The target was a cytochrome C biogenesis protein from Burkholderiales, or possibly one domain of it, with the sequence: MTTTVDSAGDADRLAALMVERCLAACVQVQQITAHYRWQAALHRDVEWRLTCKTAMDRVDALLAALAEEHPYDLPQLLVQTARAELRYAQWVNEQTRPPAQSLAGTRASKAASGSSGRPNR

The starting binder was a nanobody (VHH), numbered here sequentially along its chain: EVQLVESGGGLVQAGGSLRLSCAASGFTGSIDQAYWYRQAPGKEREWVAAIDDDGDTVYADSVKGRFTISRDNSKNTVYLQMNSLKPEDTAVYYCNVLFDDGDDLEDNYWGQGTQVTVSS

Structure prediction before any mutation:
């Protein structure tokens, strides 16, 4: 899932929000240059592209959330299906289950889980 | 026209077994990856298991050791063997298949679902 915004601040806000809501497992942010025609004129703008990694059953929820929270009237919302290595696909599926209703705050993270501290991307 | 048909659902007593099938037709390529999902009434859809083209498998913790995903490439069919069934396994089960049709685009398809009901 790919979208673009016109500020680094909006890019960071949307990226954090999609991960916090379990709508994407990972959101990658890139600065890009866009050339386009609008209202019979040619434009060149700097934008930020968000690439959201999500499960197939979460795509509609992700699209709806981005449409609501996006600062543009007509945002880019592009969906692509990709083959993923199975362990990465498993991680994406696990990270994109709708939030449990009992989780009101942050859970305590513990190093005893054996995590190396490197998240998948 | 690609079609996925799930079958093998039904009513079974707790502790019993069922084997679900997802048969693909209407295409000339092969199954690349296949997934099983399930959705209980009033609950969100839940990922269950996946298998790739090399036969490697992954499972959700809730079904690990009880369910086995497998495939028969000669029939373009994916299976879910469900053993030691519990009432909480009651759901509509969906297959989701990523095809490699040989033209560099992989397409992803959903079946219509098959009901599994586990009585206590």
């Amino acid at each position: 899932m790919t979208t673009t915004v016109d500020s680094a601040g909006d890019a960071d806000r949307l990226a954090a929000l999609m991960v916090e809501r379990c709508l994407a497992a990972c959101v990658q942010v890139q600065q890009i240059t866009a050339h386009y025609r609008w209202q019979a004129a040619l434009h060149r703008d700097v934008e930020w592209r968000l690439t959201c990694k999500t499960a197939m059953d979460r795509v509609d929820a992700l699209l709806a959330a981005l449409a609501e929270e996006h600062p543009y009237d007509l945002p880019q919302l592009l969906v692509q299906t990709a083959r993923a290595e199975l362990r990465y696909a498993q991680w994406v599926n696990e990270q994109t289950r709708p939030p449990a209703q009992s989780l009101a705050g942050t859970r305590a993270s513990k190093a005893a889980s054996g995590s190396s501290g490197r998240p998948n991307r | 026209e690609v079609q996925l048909v799930e079958s093998g659902g039904g009513l079974v007593q707790a502790g019993g077994s069922l084997r679900l099938s997802c048969a693909a037709s209407g295409f000339t390529g092969s199954i690349d990856q296949a997934y099983w999902y399930r959705q209980a009434p009033g609950k969100e859809r839940e990922w269950v298991a996946a298998i790739d083209d090399d036969g490697d498998t992954v499972y959700a913790d809730s079904v690990k050791g009880r369910f086995t995903i497998s495939r028969d490439n000669s029939k373009n069919t994916v299976y879910l063997q469900m053993n030691s069934l519990k009432p909480e396994d009651t759901a509509v089960y969906y297959c989701n298949v990523l095809f490699d049709d040989g033209d560099d685009l992989e397409d992803n398809y959903w079946g219509q679902g098959t009901q599994v009901t586990v009585s206590s």

The site on the target combined helical residues (Met56, Asp57, Leu86, Ala89, Gln90, Asn93 and Glu94) with loop residues, including Thr81, Arg83, Ala84, Arg97 and Pro98. The starting binder used its CDRs chiefly against Arg83 and Leu86, and its framework against Asn93, Arg97 and their neighbors. All structures and outcomes described here were computed, and no affinity was measured. Each variant was compared with the baseline, the best design up to that point, and every mutation was in the binder.

The first variant combined Thr57 to Arg in CDR2 with Glu106 to Tyr in CDR3, and the change seemed to help predicted binding. Residue 57 only grazed the target's Leu86, before and after. Glu106 had made marginal contact with the target's Arg83, whereas Tyr106 packed against both Arg83 and Thr81. An aromatic ring can lie along an arginine side chain, which offered a plausible explanation, although the mutations were not separated here. Both entered the baseline.

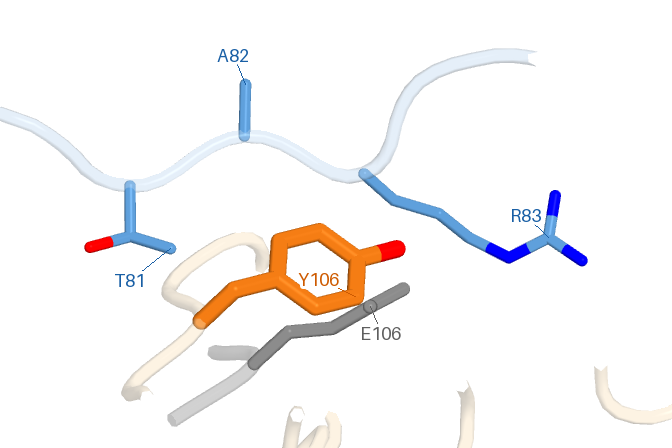
Glu106 to Tyr beside the target's Thr81, Ala82 and Arg83, with the old side chain in gray, the new one in orange and target residues in blue. In every panel, a dashed line is a polar contact in that particular model; the text follows the consensus of the predictions, so the two can differ.

Ala50 to Leu in CDR2, together with Asn96 to His in CDR3, likely made the nanobody a looser binder than the baseline. Leu50 packed against the target's Leu86 and His96 against its Met56, where the original residues had scarcely reached. The binder's Asn108 also gained a hydrogen bond to the target's Thr81. These added contacts did not explain the decline, and the pair was discarded.

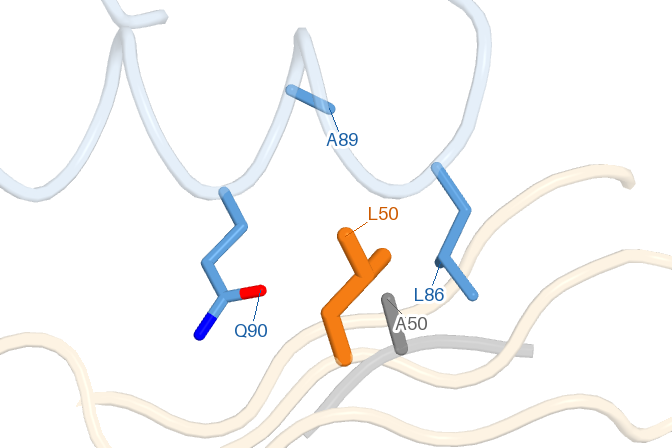
Ala50 to Leu near the target's Leu86, Ala89 and Gln90.

A variant carrying Val58 to Leu in CDR2 and Tyr106 to Leu was built from the baseline, and was predicted to be much the weaker binder. Val58 had rested on the target's Leu86, and Tyr106 on Thr81 and Arg83, but the variant could not be placed reliably on the target. Crowding at position 58 or loss of the ring at 106 could have been responsible.

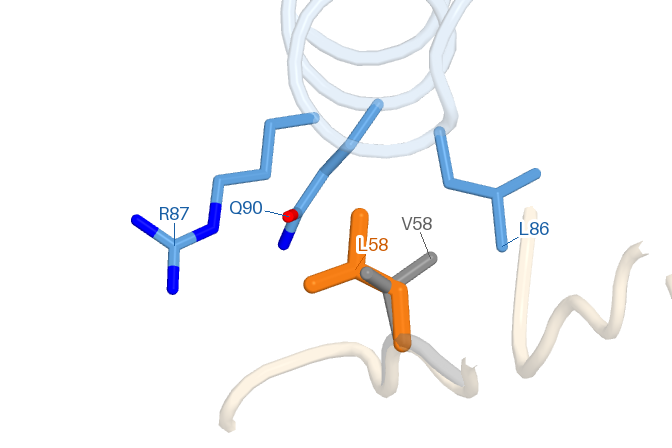
Val58 to Leu, superimposed on the baseline pose, with the target's Leu86, Arg87 and Gln90.

Relative to the baseline, Leu98 to Tyr in CDR3 and Tyr106 to Glu made a poorer predicted binder. Leu98 had packed against the target's Arg83, but Tyr98 met Thr81 instead. Glu106 only brushed those two residues, and the binder's Asn108 lost its packing on the target's Met56. A ring at position 98 apparently did not make up for the one removed from 106.

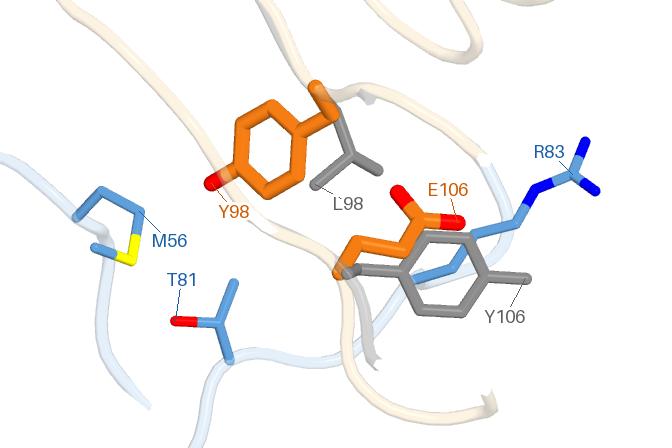
Leu98 to Tyr and Tyr106 to Glu near the target's Met56, Thr81 and Arg83, with the old binder superimposed on the new pose.

Introduced alone, Leu98 to Asp severely compromised the predicted affinity. The leucine had lain against the target's Arg83, and with aspartate no dependable binding mode emerged. Although an acid might seem a natural partner for arginine, this position probably needed nonpolar contact, and a short carboxylate would be costly to withdraw from water.

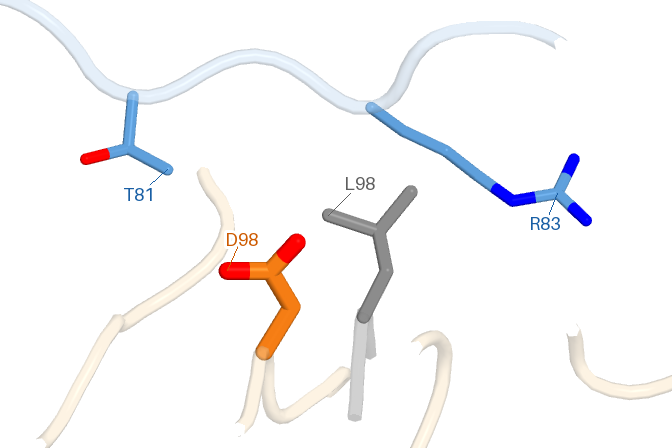
Leu98 to Asp beside the target's Thr81 and Arg83.

Leu98 to Ser with Tyr106 to Asn was unfavorable for modelled binding. Ser98 made no consistent contact with the target, and Asn106 reached only Thr81. Both positions thus gave up their packing on Arg83, suggesting that small polar side chains covered this loop poorly, although the share of each was unknown.

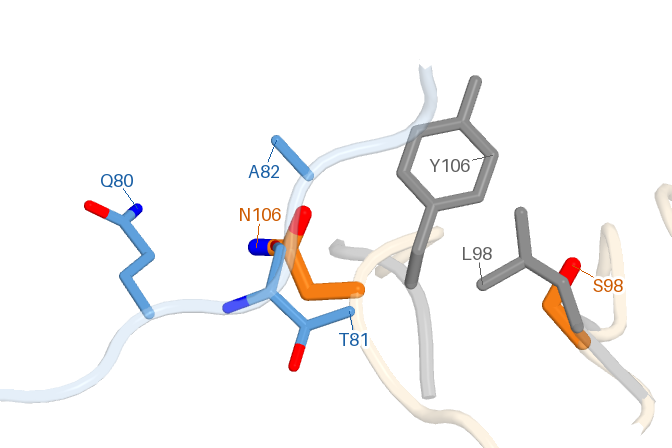
Tyr106 to Asn and Leu98 to Ser near the target's Gln80, Thr81 and Ala82, with the old binder superimposed on the new pose.

Pairing Tyr59 to Arg in CDR2 with Leu98 to Phe seemed to hurt predicted binding. The backbone hydrogen bond from residue 59 to the target's Gln90 dwindled to a faint contact, and Phe98 packed on Met56 and Thr81 rather than Arg83. The binder's Tyr106 lost its packing on the target's Thr81, as did Trp110 on Asp57. Its Glu44 gained a salt bridge to the target's Arg58, but its Asp61 approached the like-charged Glu94. Either mutation might have caused this rearrangement, and neither was kept.

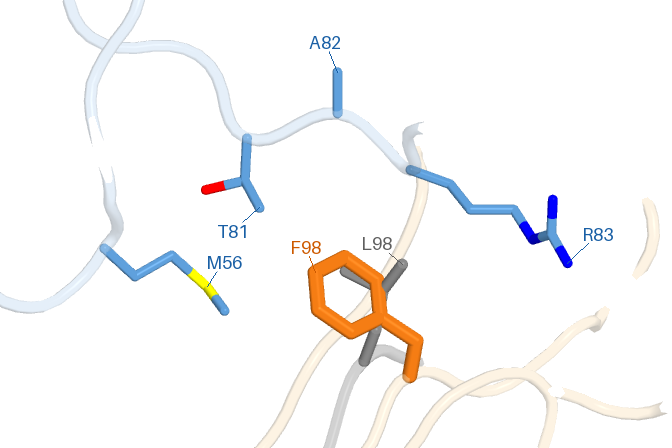
Leu98 to Phe among the target's Met56, Thr81, Ala82 and Arg83.

Ala50 to Phe likely left the nanobody neither tighter nor looser than the baseline. The binder adopted a different pose, in which Phe50 grazed the target's Glu94 rather than Leu86. The result therefore said little about how the ring fitted the original arrangement, and Ala50 was retained.

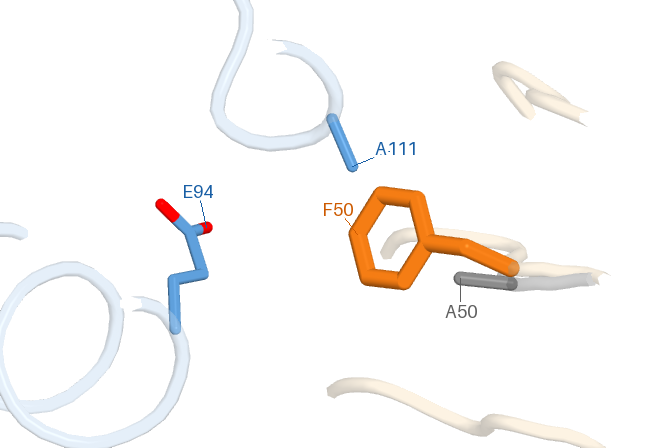
Ala50 to Phe near the target's Glu94 and Ala111, with the old binder superimposed on the new pose.

The Phe99 to Ile variant, altered in CDR3, was predicted to bind about as strongly as the baseline. Neither side chain engaged the target consistently, so exchanging one hydrophobic residue for another presumably mattered little. The baseline stood.

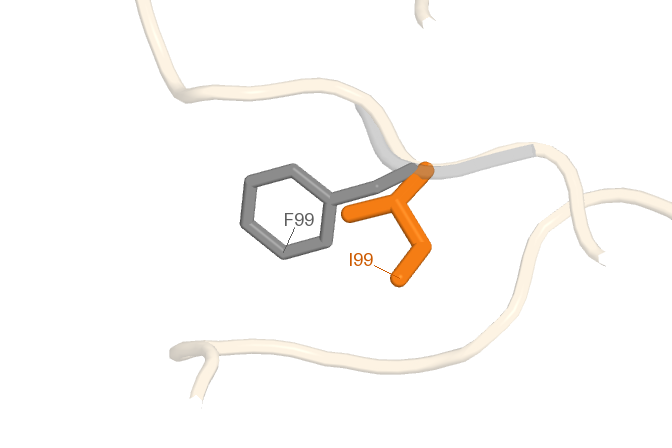
Phe99 to Ile, with no target residue close enough to be drawn.

Relative to the baseline, Asp101 to Val in CDR3 made a better predicted binder. Residue 101 had no lasting target contact in either form, but contacts appeared elsewhere. The binder's Tyr35 packed on the target's Ala89 and its Tyr37 on Asn93, while its Asn108 hydrogen-bonded to Thr81. Removing a charge from this acidic loop may have altered its conformation or its electrostatics, so the benefit was probably indirect. Val101 joined the baseline.

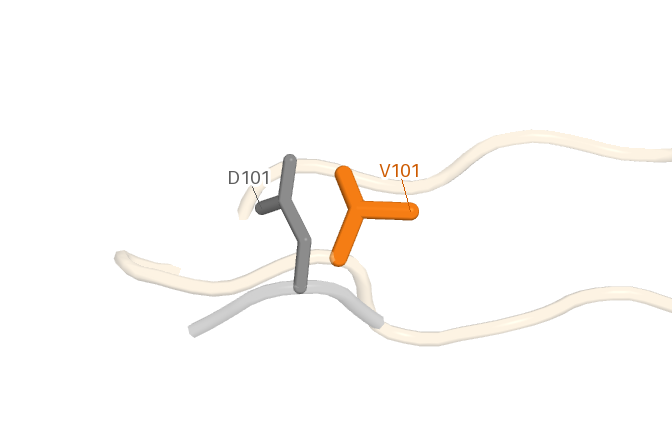
Asp101 to Val, with no target residue near enough to be shown.

Introduced into this new baseline, Ala50 to Phe sharply reduced the predicted affinity. Alanine had lightly touched the target's Leu86, whereas the phenylalanine variant had no well-defined pose. Since the same mutation had been neutral earlier, its effect appeared to depend on the rest of the binder.

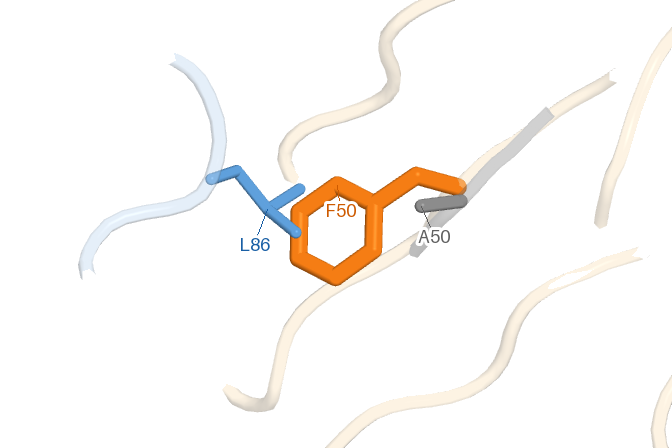
Ala50 to Phe, superimposed on the baseline pose, beside the target's Leu86.

Tyr106 to Ser was unfavorable for predicted binding. Serine still packed on the target's Thr81 but no longer on Arg83, and the binder's Tyr35 lost its packing on the target's Ala89. A new salt bridge from the binder's Asp52 to Arg83 did not compensate. This single mutation isolated the value of Tyr106, which plausibly lay in spanning both loop residues.

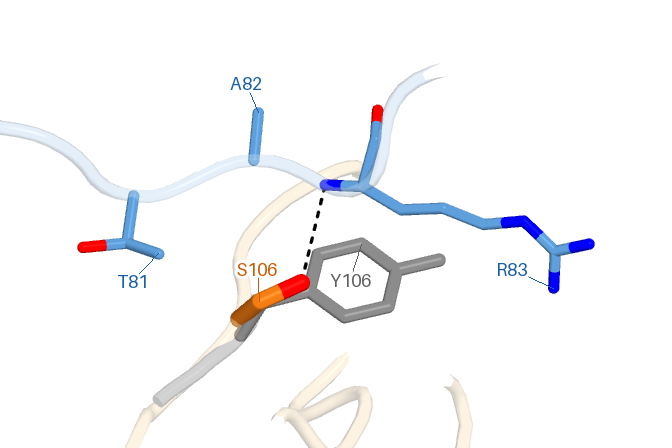
Tyr106 to Ser beside the target's Thr81, Ala82 and Arg83.

The combination of Leu98 to Glu and Phe99 to Ile seemed to hurt predicted binding badly. Leu98 had packed on the target's Arg83 and Phe99 had made no regular contact, but the variant yielded no trustworthy complex. Ile99 had been tolerated on an earlier baseline, whereas Asp98 had not, so the acid at 98 was the likelier cause.

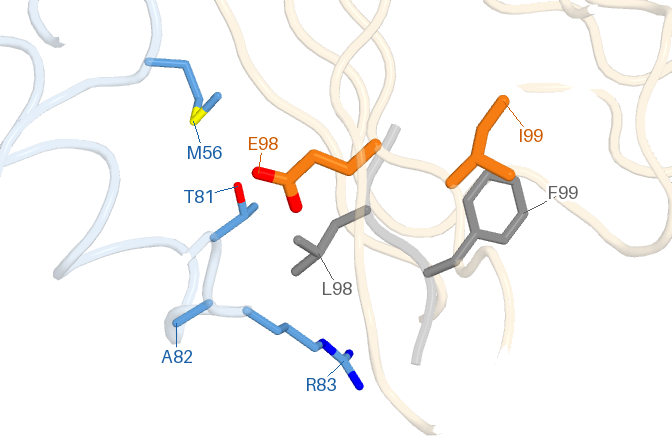
Leu98 to Glu and Phe99 to Ile near the target's Met56, Thr81, Ala82 and Arg83.

Gln33 to Ile in CDR1 likely made the nanobody a far looser binder. Gln33 had hydrogen-bonded to the backbone of the target's Ala84 and packed on Leu86, and without it the binding mode became uncertain. An isoleucine side chain cannot form that bond, which may have helped to position the binder.

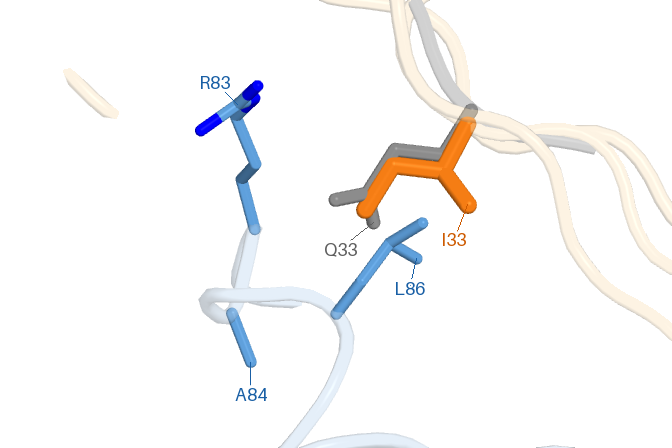
Gln33 to Ile, superimposed on the baseline pose, with the target's Arg83, Ala84 and Leu86.

A variant with Ala50 to Phe and Leu98 to Val was built from the baseline, and was predicted to be the stronger binder. Phe50 packed on the target's Leu86 and Ala89, while Val98 rested on Thr81 instead of Arg83. The binder's Gln33 gained packing on the target's Ala84, and its Tyr35 and Tyr37 on Met56. In exchange, its Asp32 ceased to pack on Arg83, as did Tyr35 on Ala89, and its Tyr59 lost the backbone hydrogen bond to Gln90. Because Phe50 alone had fared very poorly on this baseline, the smaller valine may have let the interface shift to accommodate the ring. Val98 was never tested alone, and both mutations were kept.

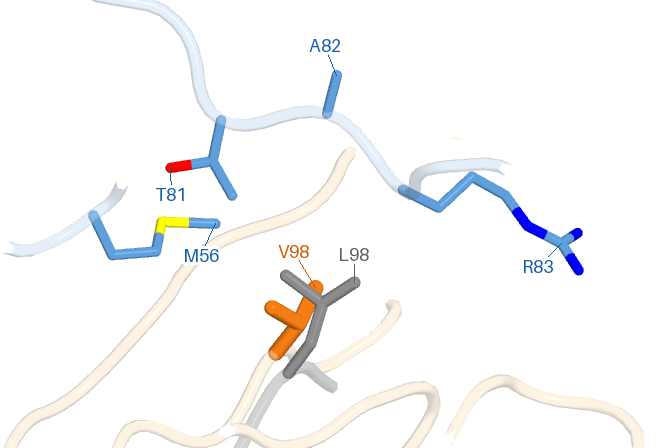
Leu98 to Val among the target's Met56, Thr81, Ala82 and Arg83.

This variant was the best design overall, carrying Phe50, Arg57, Val98, Val101 and Tyr106. Its interface was modelled with confidence, and it was predicted to bind far better than the starting nanobody. Its sequence was: EVQLVESGGGLVQAGGSLRLSCAASGFTGSIDQAYWYRQAPGKEREWVAFIDDDGDRVYADSVKGRFTISRDNSKNTVYLQMNSLKPEDTAVYYCNVVFDVGDDLYDNYWGQGTQVTVSS

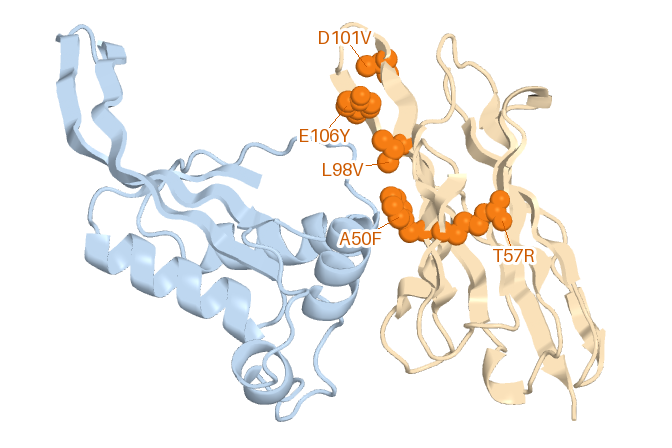
The whole final complex, with the target in pale blue, the binder in pale orange and the side chains that differ from the start as orange spheres.

Taken together, the predictions favored a binder that covered the target's Thr81 and Arg83 with tyrosine at position 106, placed a nonpolar, non-aromatic side chain at 98, and kept Gln33 for its hydrogen bond to the Ala84 backbone. An uncharged valine was preferred to aspartate at 101, outside the direct interface. Phe50 suited the target's Leu86 and Ala89, but was beneficial only in combination with Val98.

The remaining support came from binder residues that were never varied, so their importance was inferred from the models alone. Asp32 and Asp53 formed salt bridges with the target's Arg83, while Tyr35, Tyr37, Trp47, Asn108 and Trp110 between them covered its Met56, Asp57, Gln90 and Asn93. The predictions argued against an acid at position 98 despite the nearby arginine, a small polar residue at 106, isoleucine at 33, and added bulk at 50 while Leu98 remained.